A binder for this bacterial SWIM-type domain-containing protein faces a mixed surface. Leucine, valine and tryptophan offer greasy patches to cover, but they sit among arginines and acidic residues, whose charges are costly to bury without a partner.

The target: MLTQPIPEVTSGDVDRVVRRDFPEEKHAEVLEILSVYGRESWQCGEDRVRLAALKLADGDVGKLRGEIDRAVLDYHGVISGAEYPGYAVEVGCCGLPMDDEHCEHAAHAKEVIDDDWRQYRVWLEG

The starting nanobody: QVKLEESGGGLVQAGRSLRLSCAASEHGATILAMGWFRQAPGKERESVAVIRISDGGTSYADSVKGRFTISRDNAKKTLYLQMNSLKPEDTAVYYCAANVYSGTYSVSWGQGTQVTVSS

The two are predicted to dock like this:
């Protein structure tokens, strides 16, 4: 069965990445921006979504604000772009189900998922 | 580029209804999701309702569930917010927002429309 692993992350991971990617004078501002996501009941997975937004922001406070605004509108897009960027481009482009025998991309879907997972783990743990 | 223009705001008595509209123009961009936000004087901007374009999935702030309905006319590319049973606490500037893809992801915001609910 072909699945996309879900990262098991904590608020401790969020704090560590904030300290890693942003200068100390920006930490209070970064944490305030992150708090915008999670204020409504449908905004689940705060730590996971916040880490995804931090990854996409790449140390830029303005980009982080944009990604958090985007997460409020559609958190799935932020997660997929951070966690499985290759899957969306290389596998989803044919419009067929991943395991459909007519999809030309199905043969390497596991490799793409494994590569995406590896890049996320490397980024998270670095 | 996506440009958003809100309309339909105004002064209305508590218990009455208003319908907000947000016209979207798409110039080489794809709208993935849209939503309504509001900001009352001296308060932080808050989400009111969101709609995902791909499947029409909607979510609402707890404070407006059962009273507000978000919808979109895909042919007209227009977002709506039907606001029933309005309360003075709903007084705010209401903003339309869109999650947009045009080679990169971004959020576009409208200029806002004032809604004032009198008791």
């Amino acid at each position: 069965m072909l699945t996309q692993p879900i990262p098991e992350v904590t608020s401790g991971d969020v704090d560590r990445v904030v300290r890693r990617d942003f200068p100390e004078e920006k930490h209070a501002e970064v944490l305030e921006i992150l708090s915008v996501y999670g204020r409504e009941s449908w905004q689940c997975g705060e730590d996971r979504v916040r880490l995804a937004a931090l990854k996409l922001a790449d140390g830029d406070v303005g980009k982080l604000r944009g990604e958090i605004d985007r997460a409020v509108l559609d958190y799935h897009g932020v997660i997929s772009g951070a966690e499985y960027p290759g899957y969306a481009v290389e596998v989803g482009c044919c419009g067929l189900p991943m395991d459909d025998e007519h999809c030309e991309h199905a043969a390497h879907a596991k490799e793409v998922i494994d590569d995406d997972w590896r890049q996320y783990r490397v980024w998270l743990e670095g | 580029q996506v440009k958003l223009e809100e309309s339909g705001g105004g002064l209305v008595q508590a218990g009455r209804s208003l319908r907000l509209s947000c016209a979207a123009s798409e110039h080489g961009a794809t709208i993935l999701a849209m939503g309504w936000f509001r900001q009352a004087p001296g308060k932080e901007r808050e989400s009111v309702a969101v709609i995902r374009i791909s499947d029409g999935g909607t979510s609402y702030a707890d404070s407006v569930k059962g009273r507000f309905t978000i919808s979109r006319d895909n042919a007209k590319k227009t977002l709506y917010l039907q606001m029933n049973s309005l309360k003075p606490e709903d007084t705010a500037v209401y903003y339309c927002a869109a999650n947009v893809y045009s080679g990169t992801y971004s959020v576009s915001w409208g200029q806002g429309t004032q809604v004032t609910v009198s008791s």

Every structure and outcome here is computed rather than measured. Residues are numbered sequentially along each chain, not by an antibody scheme. Each candidate mutates the baseline, the best nanobody so far.

## L32N + S106R

Neither binder Leu32 in CDR1 nor Ser106 in CDR3 makes steady target contact. Which is predicted to bind more tightly, candidate or baseline?

The baseline. The candidate has no reliable pose, and the original contacts don't explain the loss.

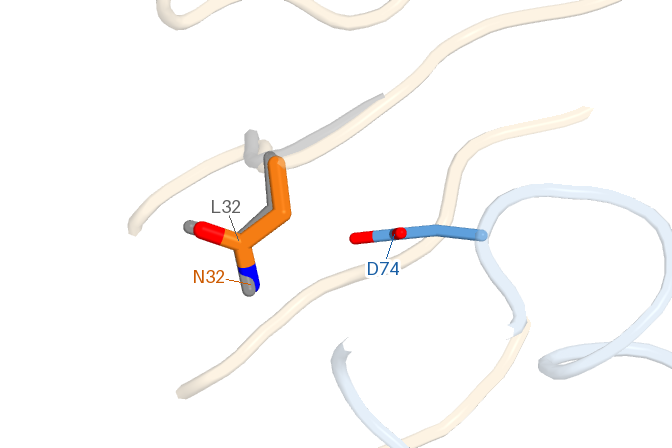
L32N near target Asp74, overlaid on the baseline pose, with the old side chain gray, the new one orange and target residues blue. Dashes in these pictures mark polar contacts in a single prediction; a bond that most other predictions lack is treated as absent in the text.

## G35M + N99R + V107E

Binder Gly35 grazes target Leu73. In CDR3, Asn99 and Val107 both meet target Arg70 and Leu73, and Val107 also reaches Asp69. Would these mutations change predicted binding?

Yes, it is far weaker, with no convincing pose. Arginine near target Arg70 and glutamate near Asp69 could both be repelled.

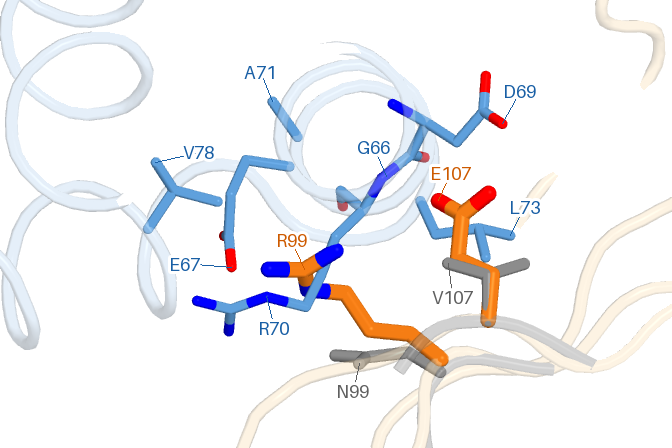
N99R and V107E overlaid on the baseline pose, near target Asp69, Arg70 and Leu73.

## A33L + A97L

Binder Ala33 in CDR1 and Ala97 in CDR3 both rest against target Leu73. What do leucines do to modelled binding strength?

It falls sharply, and the pose becomes uncertain. The space around target Leu73 may be too tight for the extra bulk.

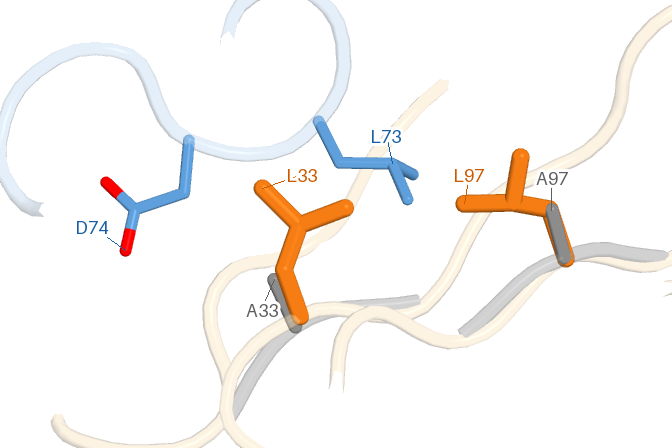
A33L and A97L overlaid on the baseline pose, beside target Leu73 and Asp74.

## M34T + V50L + S59D

Binder Met34 brushes target Leu73. In CDR2, Val50 contacts target Trp42 and Leu73, while Ser59 lies against Trp42. True or false: these mutations cost predicted binding.

True, and heavily. No dependable pose emerges, but reshaping both contacts with the tryptophan is a plausible cause.

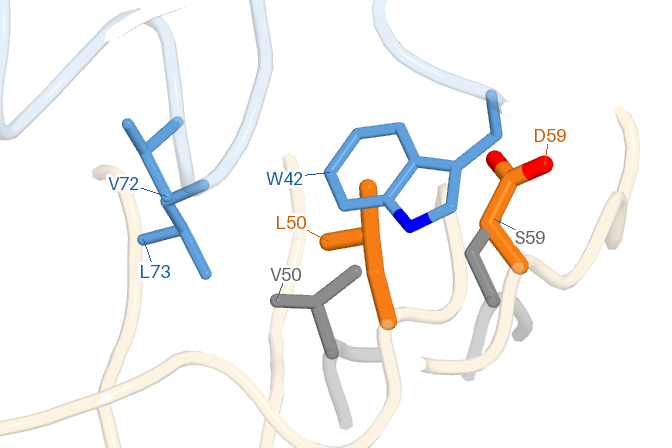
V50L and S59D with target Trp42, Val72 and Leu73.

## M34Y + A98L + Y105W

Binder Met34 and Ala98 only skim target Leu73, while Tyr105 in CDR3 leans on target Arg70. Is predicted binding preserved, improved or reduced?

Greatly reduced, with no settled pose. All three side chains grow, which could distort the binder's loops.

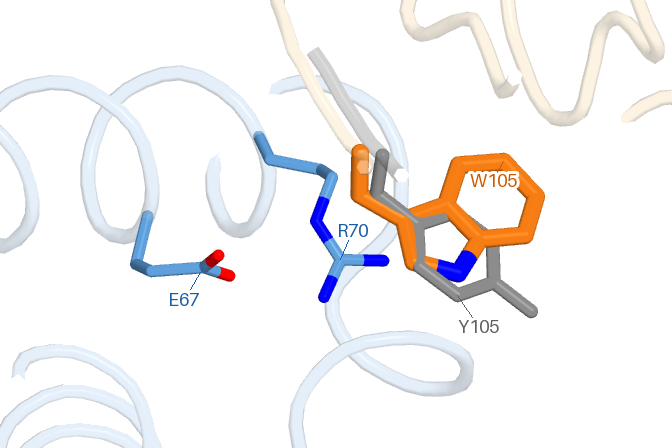
Y105W overlaid on the baseline pose, near target Glu67 and Arg70.

## S59T + Y105K

Binder Ser59 touches target Trp42, and Tyr105 touches target Arg70. Does the candidate or the baseline bind more tightly in the prediction?

The baseline, by far. The candidate's placement is unclear, but lysine would replace a ring suited to lying against arginine with a repelling charge.

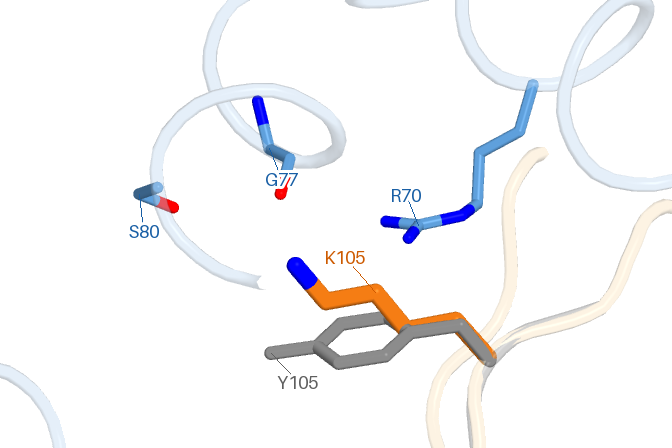
Y105K overlaid on the baseline pose, near target Arg70, Gly77 and Ser80.

## R52G + Y105L + S106G

Binder Arg52 in CDR2 lightly touches target Asp74 and His76, Tyr105 meets target Arg70, and Ser106 has no steady partner. Would expected binding differ?

Yes, it weakens, and the pose is doubtful. Losing the ring may matter, as may loosening two loops with glycines.

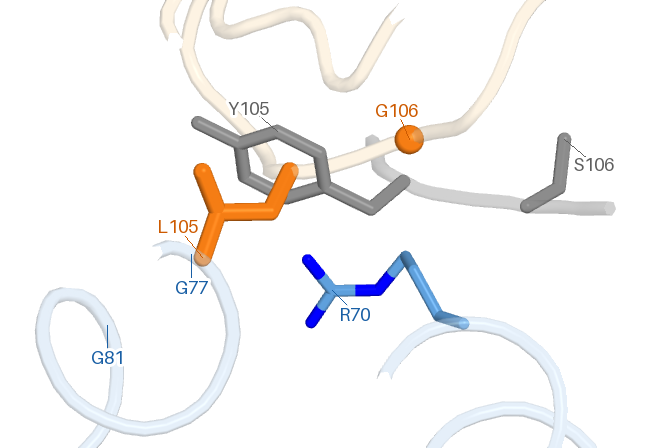
Y105L and S106G with target Arg70, Gly77 and Gly81.

## N99L + S106R

Binder Asn99 sits against target Arg70 and Leu73, while Ser106 lacks a steady contact. What is the impact on computed binding strength?

Essentially none, so the baseline stays. Binder Leu99 keeps both contacts and adds target Asp74, while Arg106 finds no lasting partner. Leucine probably fits because it resembles asparagine in size. Since S106R is tolerated here, L32N becomes the likelier cause of the first candidate's loss.

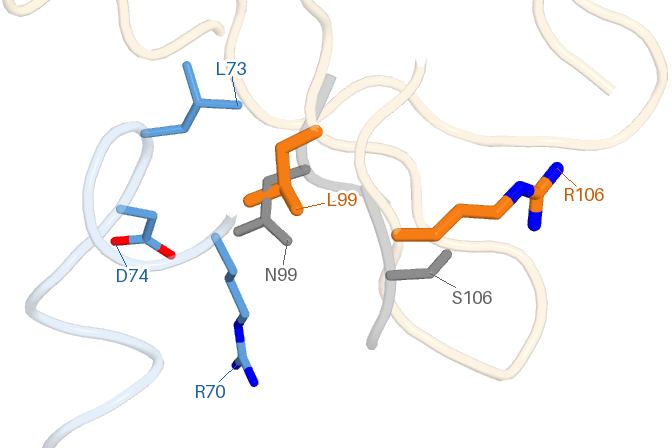
N99L and S106R with target Arg70, Leu73 and Asp74.

## G57S + V107S

Binder Gly57 in CDR2 has no steady contact, while Val107 covers target Asp69, Arg70 and Leu73. True or false: this pair sacrifices predicted binding.

False; it gains, and becomes the baseline. Binder Ser57 still lacks a partner, and Ser107 only grazes target Gly66, Asp69 and Arg70. Elsewhere, binder Arg52 forms a salt bridge with target Asp74, binder Ser47 meets target Glu40, and binder Glu44 no longer crowds target Glu32. The gain may come from this resettling, though neither mutation can be credited alone.

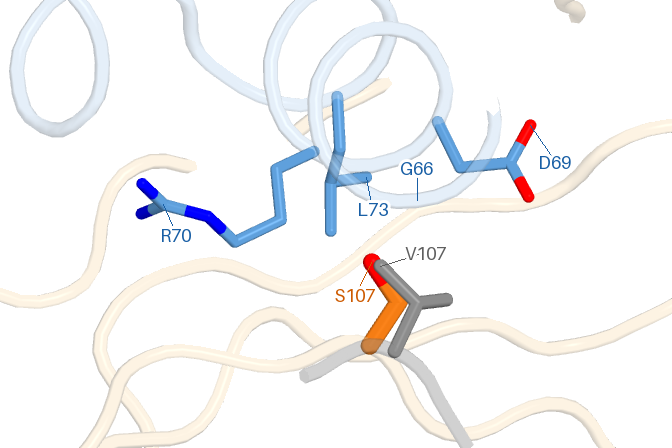
V107S with target Gly66, Asp69, Arg70 and Leu73.

## G28N + N99E + Y105F

Binder Gly28 in CDR1 has no steady contact. Asn99 touches target Leu73 and Arg70, hydrogen-bonding to the latter's backbone, and Tyr105 also meets Arg70. Does modelled binding hold, rise or fall?

It falls steeply, without a trustworthy pose. The backbone hydrogen bond, the tyrosine's hydroxyl or the glycine's flexibility could each be missed.

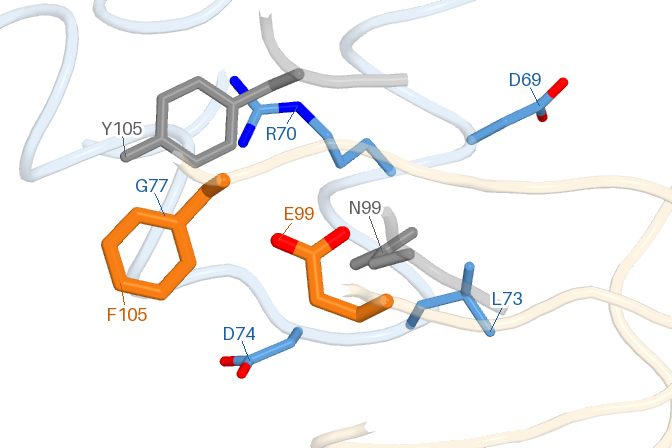
N99E and Y105F with target Asp69, Arg70, Leu73 and Asp74.

## V50S + S107K

Binder Val50 spans target Trp42 and Leu73, while Ser107 skims target Gly66, Asp69 and Arg70. Which should bind more tightly, candidate or baseline, according to the prediction?

The baseline, by a wide margin. The candidate cannot be placed reliably. Serine likely gives up hydrophobic contact, and lysine may be repelled by target Arg70.

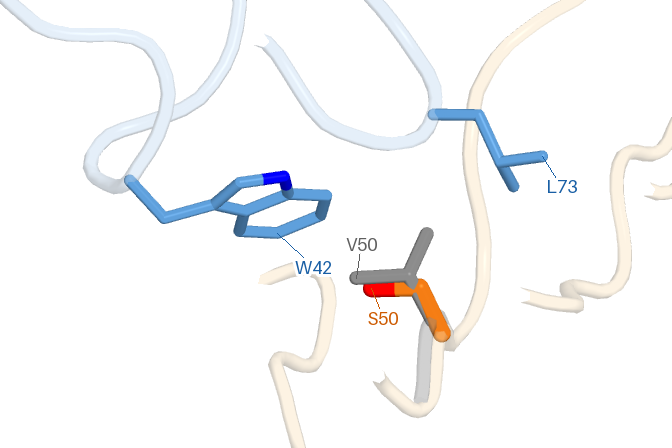
V50S overlaid on the baseline pose, beside target Trp42 and Leu73.

## N99E + S106E + S107V

Binder Asn99 contacts target Leu73 and hydrogen-bonds to the backbone of Arg70. Ser106 and Ser107 touch that arginine only lightly. Would predicted binding change?

Yes, it is far stronger, and this becomes the baseline. Binder Glu99 forms a salt bridge with target Arg70, despite lying near the like-charged Asp74. The restored Val107 again covers target Asp69, Arg70 and Leu73, while Glu106 has no steady contact. Elsewhere, binder Asp62 gains a backbone hydrogen bond to target Glu40, and binder Arg52 loses its salt bridge.

Charge pairing beside renewed packing plausibly explains the gain. But N99E also appeared in a much weaker candidate, so its context matters.

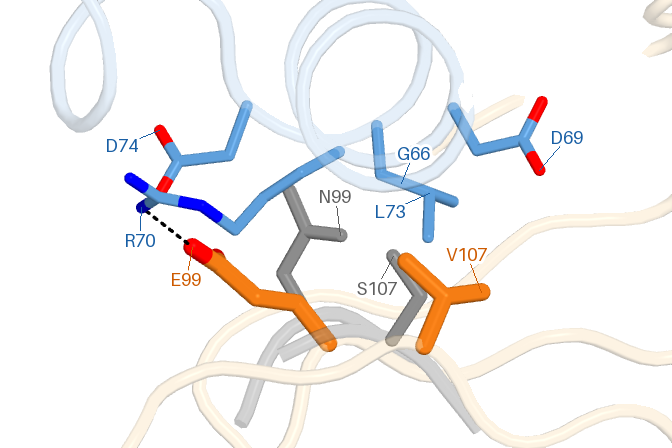
N99E and S107V with target Asp69, Arg70, Leu73 and Asp74.

## G35L + V50I + S59A

Binder Gly35 and Val50 flank target Leu73, and Val50 and Ser59 meet target Trp42. How does computed binding strength respond?

It drops sharply, leaving no clear pose. Two larger side chains may crowd the target's leucine.

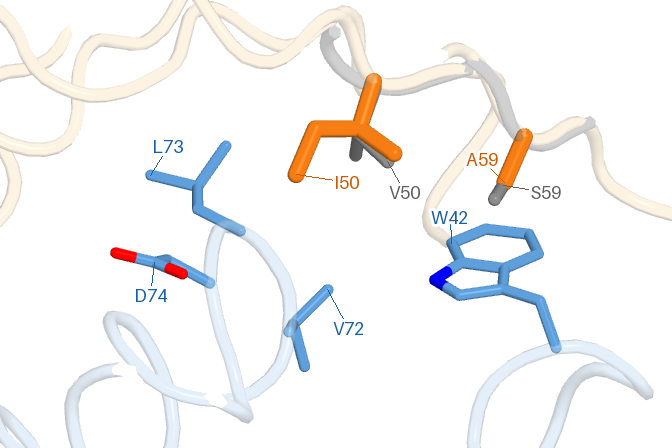
V50I and S59A overlaid on the baseline pose, near target Trp42, Val72 and Leu73.

## A33P + G35I + E99R

Binder Ala33 rests on target Leu73, Gly35 grazes it, and Glu99 pairs with target Arg70. True or false: predicted binding suffers.

True, severely, and the pose is unresolved. The charge reversal would turn attraction to Arg70 into repulsion, while proline and isoleucine may disturb the fit around Leu73.

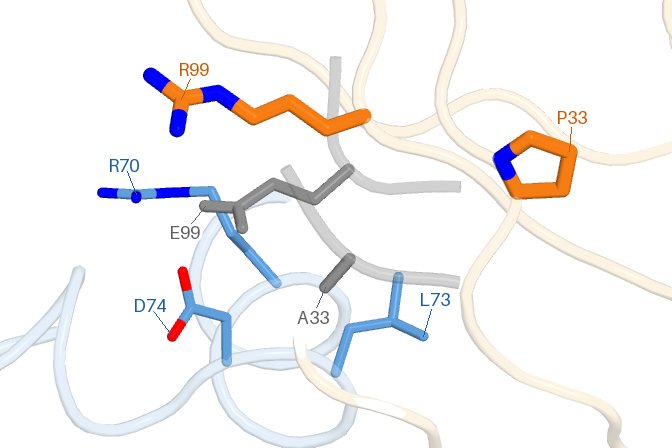
E99R and A33P overlaid on the baseline pose, near target Arg70, Leu73 and Asp74.

## G35S + R52V + S59A

Binder Gly35 brushes target Leu73, Arg52 now hydrogen-bonds to target His76, and Ser59 touches target Trp42. Is expected binding preserved, improved or reduced?

Much reduced, with an unreliable pose. Valine cannot supply arginine's hydrogen bond, though either other mutation could contribute.

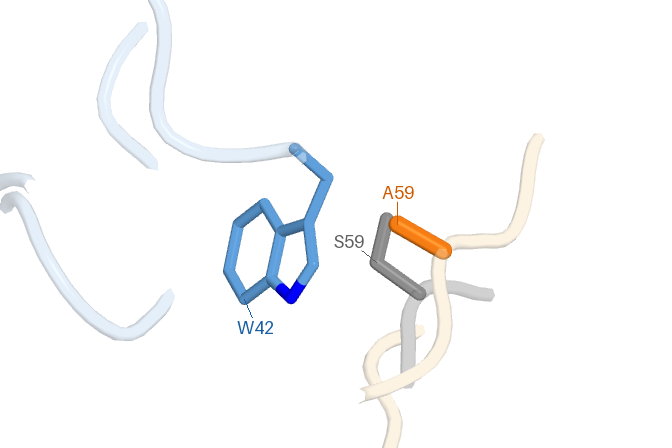
S59A beside target Trp42.

## V50F + E99S

Binder Val50 contacts target Trp42 and Leu73, and Glu99 holds the salt bridge to target Arg70. Does the prediction favor the candidate or the baseline?

The baseline, strongly. No credible pose appears. Phenylalanine may overfill valine's space, and serine cannot form the salt bridge.

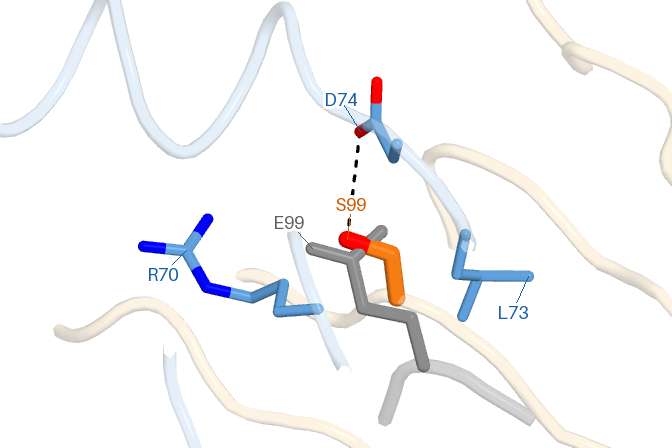
E99S with target Arg70, Leu73 and Asp74.

## What this target wants

The best design carries G57S + N99E + S106E. It is predicted to bind far better than the start, with moderate confidence in its interface.

Its sequence: QVKLEESGGGLVQAGRSLRLSCAASEHGATILAMGWFRQAPGKERESVAVIRISDGSTSYADSVKGRFTISRDNAKKTLYLQMNSLKPEDTAVYYCAAEVYSGTYEVSWGQGTQVTVSS

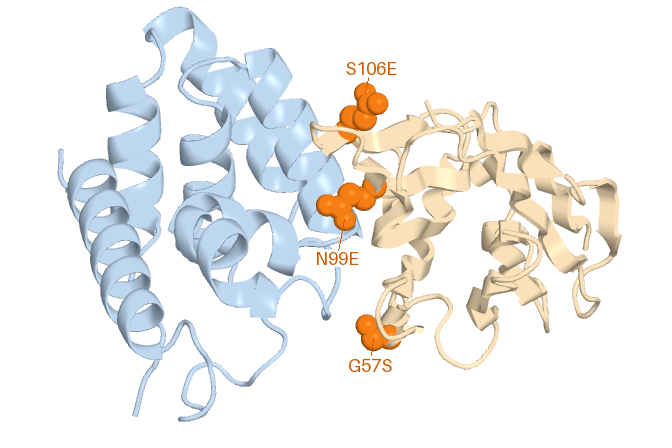
The final complex, with the target pale blue, the binder pale orange and side chains that differ from the start as orange spheres.

The predictions favor a compact hydrophobic cradle for target Leu73, built from binder Ala33, Phe37, Val50 and Val107, with glycine kept at 35. Binder Val50, Ser47 and Ser59 also meet target Trp42. At target Arg70, they favor glutamate at binder position 99, accompanied by Tyr105 and Val107.

Polar partners complete the modelled interface. Binder Glu44 and Arg45 form salt bridges with target Arg39 and Asp69, respectively, and binder Arg52 hydrogen-bonds to target His76.

The predictions discourage extra bulk around target Leu73, positive charge facing Arg70, and replacing binder Val50, Ser59 or Tyr105. Because every candidate combined mutations, these are recurring patterns rather than isolated effects.